The target is a bacterial transcriptional activator domain-containing protein from Streptomyces.

Target sequence: MRCDWTHFLQLVERALPAGPAGLPDLEEALSLVRGRPFGGAPLPWAEPYQQEMPTRIVDVAHTVATYRTASGPHQDLSAARRAVATGLDADQASELIYRDWCRLEHAAGNRQGLHTAITRVQPVNRELDCSLEAETEQLIKELLNDADRSAGRPL

Starting minibinder sequence: SVEGLERKIEEAIDRLKELWVRLKSGSSKPSEEEFREPTEKIASYLKEGGGEKGELFSFVLKKLREKRKFFSKRYLKVLVIYLRRV

Backbone model:
Amino acid sequence: MRCDWTHFLQLVERALPAGPAGLPDLEEALSLVRGRPFGGAPLPWAEPYQQEMPTRIVDVAHTVATYRTASGPHQDLSAARRAVATGLDADQASELIYRDWCRLEHAAGNRQGLHTAITRVQPVNRELDCSLEAETEQLIKELLNDADRSAGRPL
Amino acid sequence: SVEGLERKIEEAIDRLKELWVRLKSGSSKPSEEEFREPTEKIASYLKEGGGEKGELFSFVLKKLREKRKFFSKRYLKVLVIYLRRV
Repeated sequence: MRCDWTHFLQLVERALPAGPAGLPDLEEALSLVRGRPFGGAPLPWAEPYQQEMPTRIVDVAHTVATYRTASGPHQDLSAARRAVATGLDADQASELIYRDWCRLEHAAGNRQGLHTAITRVQPVNRELDCSLEAETEQLIKELLNDADRSAGRPL
Repeated sequence: SVEGLERKIEEAIDRLKELWVRLKSGSSKPSEEEFREPTEKIASYLKEGGGEKGELFSFVLKKLREKRKFFSKRYLKVLVIYLRRV
């Protein structure tokens, strides 16, 4: 348990400064936490206190998803989805990772996947009468507007 | 009874609110166990509800919504996601 986290940190510390060249190490780091206790969903009693493990896992997942979604030689939308899944397992309330999920599905041209991600991020907010982060709302507006224009759908 | 479980759920939610008031006030910091205990009580009461679990969960949402300003938005999301899986 502690050994896997130490290994995770070692991989991440050397890989993050390397940019996209660090992707193999970042993806290995995510594999170490996938299906492990410290890679599980955040616990309510820990949430009032910031937890290093979920925060670091989310940061790495976001970095991998960003590189794997971006157009170019590193694009791999299946790898982006795996990173998003790991990030959401660590923090199911992370609007940062939901934004990554929306971006990858938009890049894939996957209208159903984009709507699924948008639908999944909203239910707790609507049930609790809470707003999304401004960045999340803006992204959803932009991606839905672009998707509707591409599909010829009336507004 | 459903009414009895609802009363116990509300007591546990009020305990969570009191812990958040303490946390925000800067007085003595609650422990994780102090947050865990009422959270697990709510989960237990939801399980005890059996076929009435949906009604009890709706009650949880109602009470959390009434008290939403005492909690962080992120905490409420994490709590609701955790309790929905029960």

Nothing here has been tested at the bench: structures and effects on binding alike are computed predictions.

How does Leu64→Phe, in the binder's third helix, change affinity for the target? It probably leaves it unchanged. Neither version settles into a reliable pose, so no contacts can be compared, and the starting design stays.

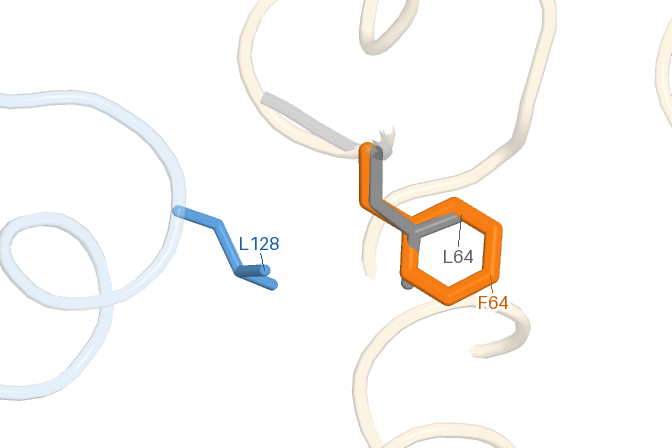
Leu64→Phe near target Leu128, old binder overlaid on the new pose, with the old side chain gray, the new one orange and target residues blue. These views use one predicted model apiece and draw its polar contacts as dashes; the text follows the consensus of the predictions, so the two can differ.

Is Leu79→Lys, in the fourth helix, harmful or helpful? Neither, the prediction suggests. A charge replaces a hydrophobic side chain, but the binder's placement remains uncertain and the change is dropped.

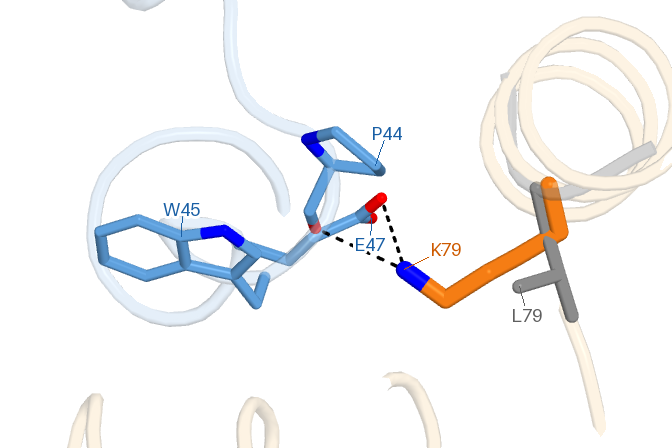
Leu79→Lys near target Pro44, Trp45 and Glu47, old binder overlaid on the new pose.

Do Leu23→Ile in the first helix and Lys73→Arg in the fourth compromise binding? No, predicted binding is about the same. Both preserve the side chain's character, no dependable pose emerges, and neither is kept.

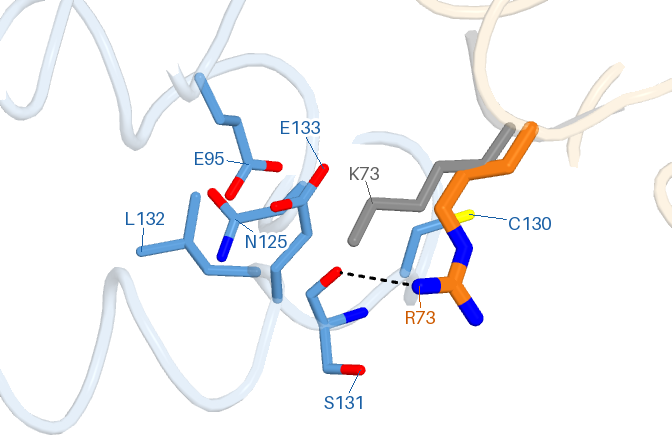
Lys73→Arg with target Glu95, Asn125 and Cys130 through Glu133.

Which direction does affinity move with Arg68→Pro in the third helix and Tyr82→Phe in the fourth? In the model, it stays put. The pose is still unresolved, so the starting design stands.

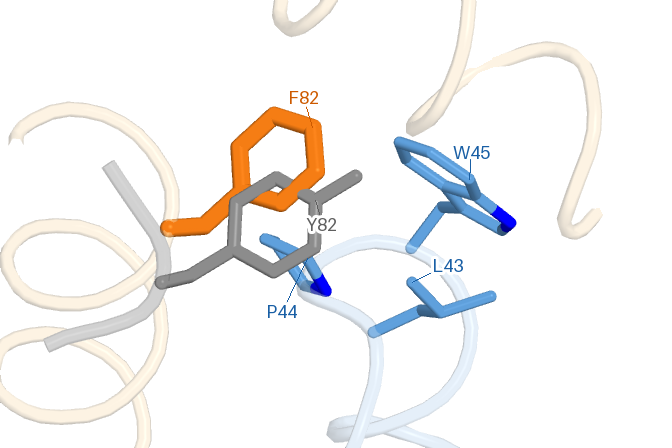
Tyr82→Phe with target Leu43, Pro44 and Trp45.

How do Trp20→Tyr, Arg36→Lys and Lys77→Leu, in the first, second and fourth helices, change affinity? They probably raise it. A credible pose appears: binder Tyr20 rests on target Pro48, Lys36 lies against target Trp45, and Leu77 grazes target Leu128. Nonpolar contact with these hydrophobic residues may help seat the binder, though no single change can take the credit. This becomes the best design so far.

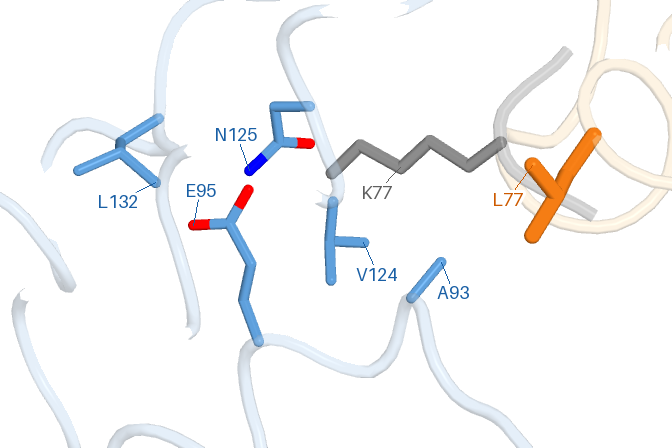
Lys77→Leu with target Ala93, Glu95, Val124, Asn125 and Leu132.

Is Tyr82→Leu harmful or helpful? Harmful, according to the prediction. The binder's tyrosine spans target Leu43, Pro44 and Trp45, whereas leucine reaches only Pro44. The lost coverage may matter in this design, though it need not be the whole explanation. Tyr82 stays.

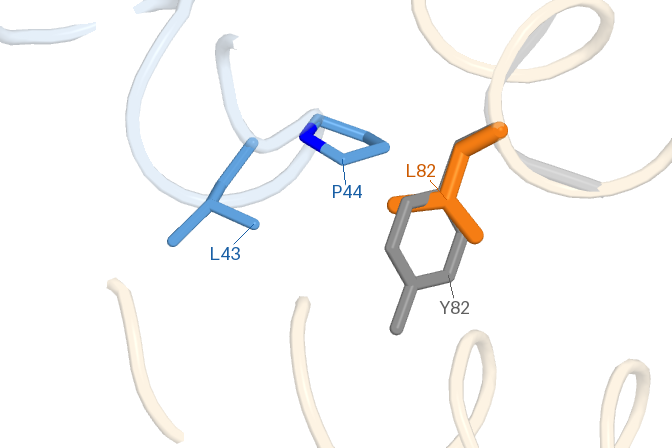
Tyr82→Leu near target Leu43 and Pro44, old binder overlaid on the new pose.

Do Glu32→Val in the second helix, with Val78→Ile and Tyr82→Leu in the fourth, compromise binding? Yes, predicted binding suffers. Binder Glu32 had touched target Trp45, Ala46 and Tyr49, and Val78 had nestled against target Pro42, Pro44 and Glu47. Now there is no trustworthy pose. Leu82 was already unfavorable alone, so the other changes cannot be judged separately. All are discarded.

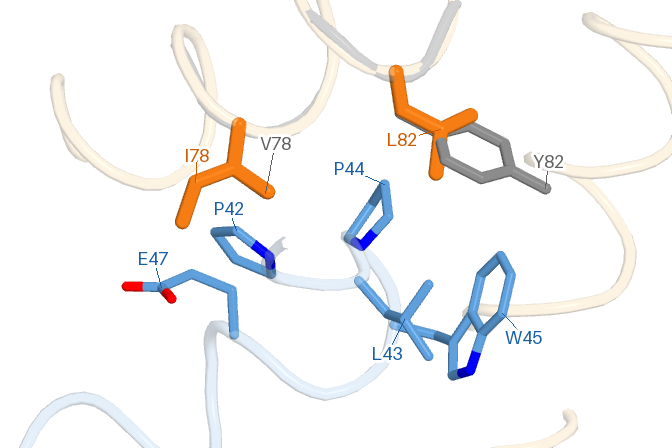
Val78→Ile and Tyr82→Leu near target Pro42 through Trp45 and Glu47, variant overlaid on the earlier pose.

Which direction does affinity move with Leu76→Arg, in the fourth helix? Upward, the model predicts. Arginine touches target Leu128 as leucine did, presumably through its hydrocarbon stem, so the local contact does not explain the gain. Elsewhere, binder Ser31 gains a backbone hydrogen bond to target Tyr49, and binder Leu61 meets target Leu128 and Asp129, while binder Arg65 leaves Leu128. Arg76 joins the best design so far.

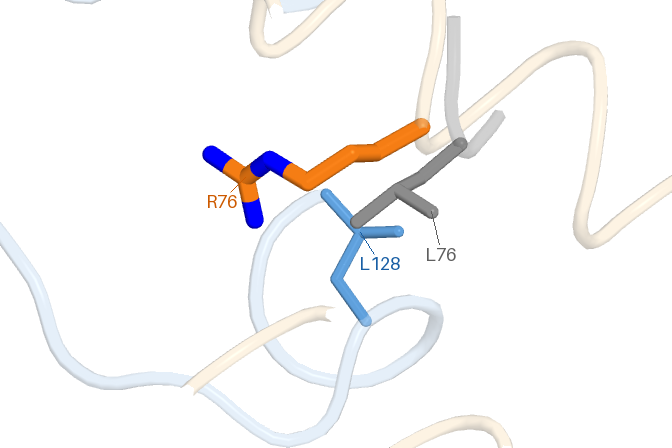
Leu76→Arg with target Leu128.

How do Leu23→Arg and, in the fourth helix, Tyr75→Gln change affinity? They probably lower it. Binder Leu23 had covered target Pro48 and Tyr49; arginine instead forms a salt bridge with target Glu47 and a hydrogen bond to the Trp45 backbone. Binder Tyr75 had lain across target Pro44, Glu47 and Pro48, while glutamine only brushes Pro44.

The pose shifts, and binder Pro30 and Ser31 lose their backbone hydrogen bonds to target Tyr49. The new polar contacts seem a poor trade for packing against these rings, and the pair is rejected.

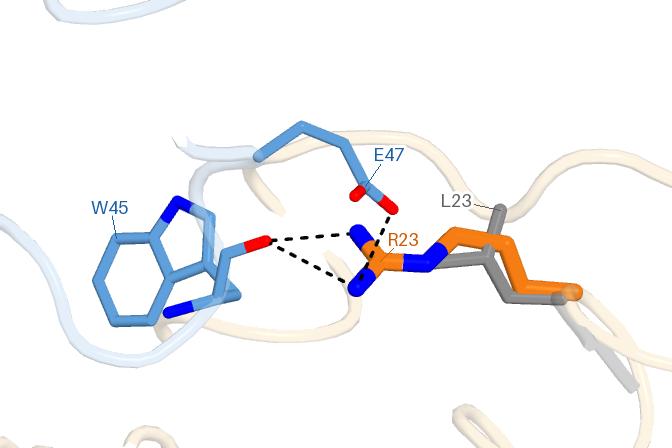
Leu23→Arg near target Trp45 and Glu47, old binder overlaid on the new pose.

Are Leu23→Glu, Lys36→Met and Tyr75→Val harmful or helpful? Very harmful, by prediction. The binder no longer has a reliable pose. All three original residues touched the target stretch from Pro44 to Tyr49. A negative charge near target Glu47 and a smaller side chain at binder position 75 are plausible causes, but neither is isolated. None is kept.

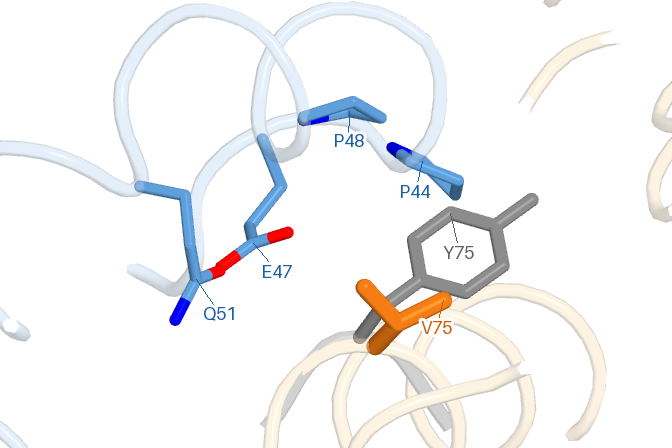
Tyr75→Val near target Pro44, Glu47, Pro48 and Gln51, variant overlaid on the earlier pose.

Do Leu23→Ala, Lys73→Arg and Leu77→Lys compromise binding? Yes, it is expected to weaken. Binder Ala23 keeps target Tyr49 but loses Pro48. Arg73 retains lysine's salt bridge to target Glu95, but hydrogen bonds to the Ser131 backbone instead of Asn125 and leaves Ala93 and Leu128.

Binder Lys77 gives up leucine's packing on target Gln92, Glu127 and Leu128, reaching Ala93, Val124, Glu95 and Asn125 instead. Again, added salt bridges apparently fail to repay lost hydrophobic contact. The best design so far is unchanged.

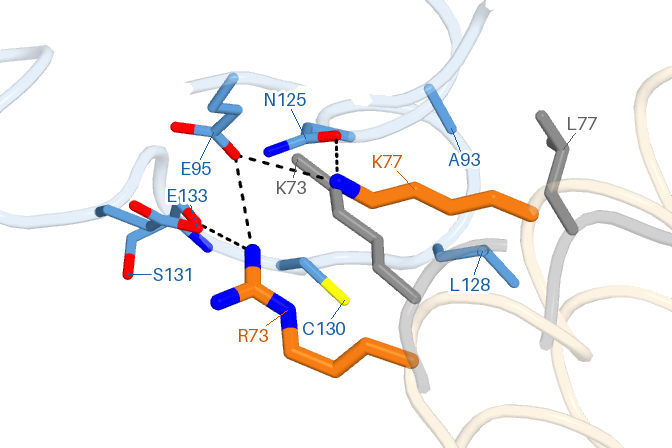
Lys73→Arg and Leu77→Lys with target residues including Ala93, Glu95, Asn125, Leu128 and Ser131.

Which direction does affinity move with Glu32→Pro and, in the fourth helix, Ile81→Arg? Sharply upward, in the prediction. Binder Pro32 keeps contact with target Trp45 and Tyr49 while losing Ala46. Proline suits aromatic neighbors and may steady the start of the second helix. Where Ile81 hardly reached target Glu127, arginine lies against it and forms a salt bridge. Either change could drive the gain, and both are carried forward.

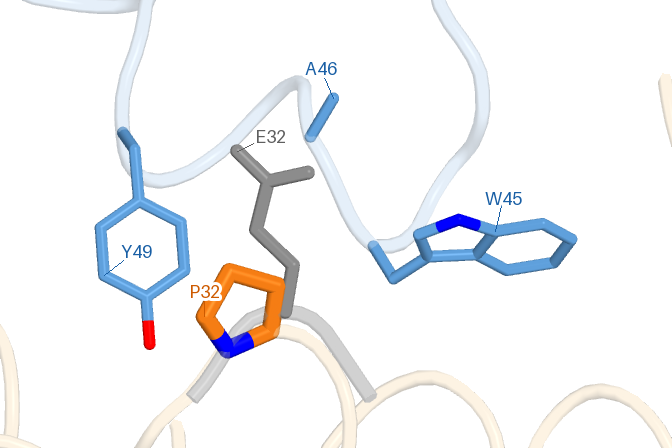
Glu32→Pro with target Trp45, Ala46 and Tyr49.

How do Val2→Ile and Gly4→Glu, early in the first helix, change affinity? They probably leave it where it is. Neither position has lasting contact with the target, before or after, and the changes are set aside.

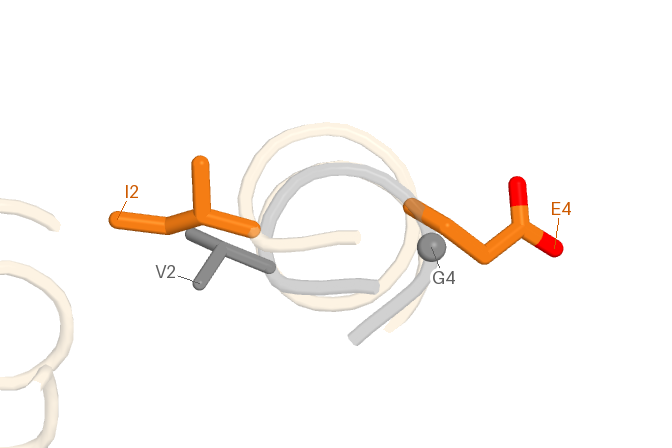
Val2→Ile and Gly4→Glu, with no target residue close enough to draw.

Is Tyr82→Ile harmful or helpful? Neither, as modelled. Like leucine earlier, isoleucine keeps only target Pro44, and binder Glu40 also loses target Trp45. However, binder Val78 gains target Leu43 and Tyr75 gains target Glu47. These contacts, or the improved design around them, may cushion the loss, so the ring is not always needed. Tyr82 is retained.

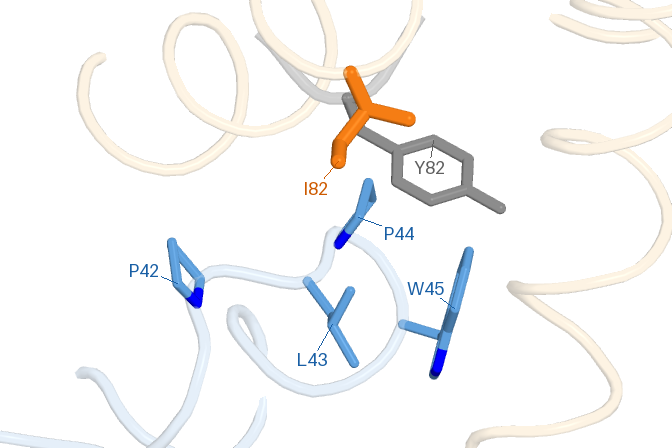
Tyr82→Ile with target Pro42, Leu43, Pro44 and Trp45.

Does Tyr20→Asn compromise binding? No, it is predicted to remain intact. Asparagine loses tyrosine's hydrogen bond to target Gln51 and only skims Pro48, and binder Pro32 leaves target Trp45. Binder Tyr75 and Val78 make the same new contacts as in the previous step, perhaps compensating. Tyr20 stays.

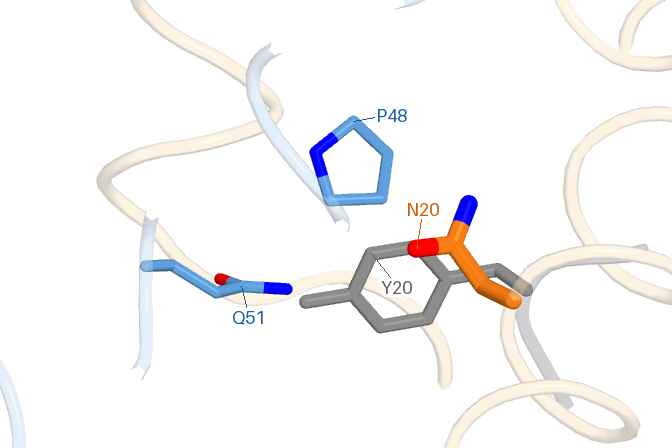
Tyr20→Asn with target Pro48 and Gln51.

The best design overall carries Trp20→Tyr, Glu32→Pro, Arg36→Lys, Leu76→Arg, Lys77→Leu and Ile81→Arg. It has a confidently modelled interface and is predicted to bind far better than the start.

Final sequence: SVEGLERKIEEAIDRLKELYVRLKSGSSKPSPEEFKEPTEKIASYLKEGGGEKGELFSFVLKKLREKRKFFSKRYRLVLVRYLRRV

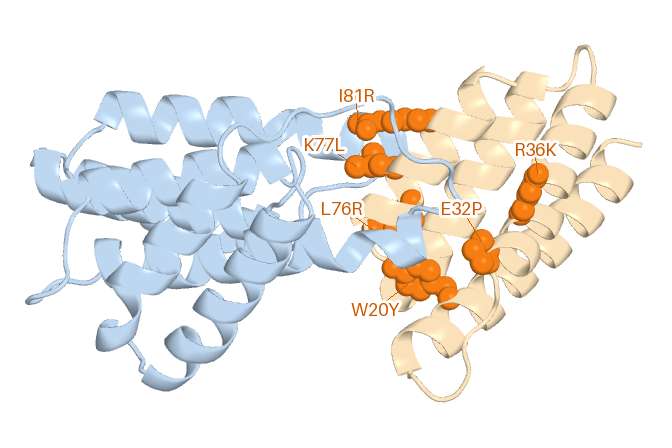
The final complex, target pale blue and binder pale orange, with side chains that differ from the start as orange spheres.

The predictions favor covering the target's ring-rich patch of Pro44, Trp45, Pro48 and Tyr49 with nonpolar or aromatic side chains, here binder Leu23, Pro32, Phe35, Tyr75 and Val78, supported by backbone hydrogen bonds from binder Pro30 and Ser31. They also favor hydrocarbon around target Leu128, supplied by binder Leu61, Leu77, Val80 and the stem of Arg76. Positive charges meet the neighboring acids: binder Arg81 pairs with target Glu127, Lys73 with Glu95, Arg74 with Glu47 and Arg65 with Asp129.

Binder positions 20 and 82 tolerate some smaller side chains in the final design, though leucine at 82 fared worse earlier. What the predictions discourage, with evidence drawn from combined changes, is shrinking or charging position 23, removing the ring at 75, or returning lysine to 77. Salt bridges appear most useful when they add to the hydrophobic packing and leave it intact.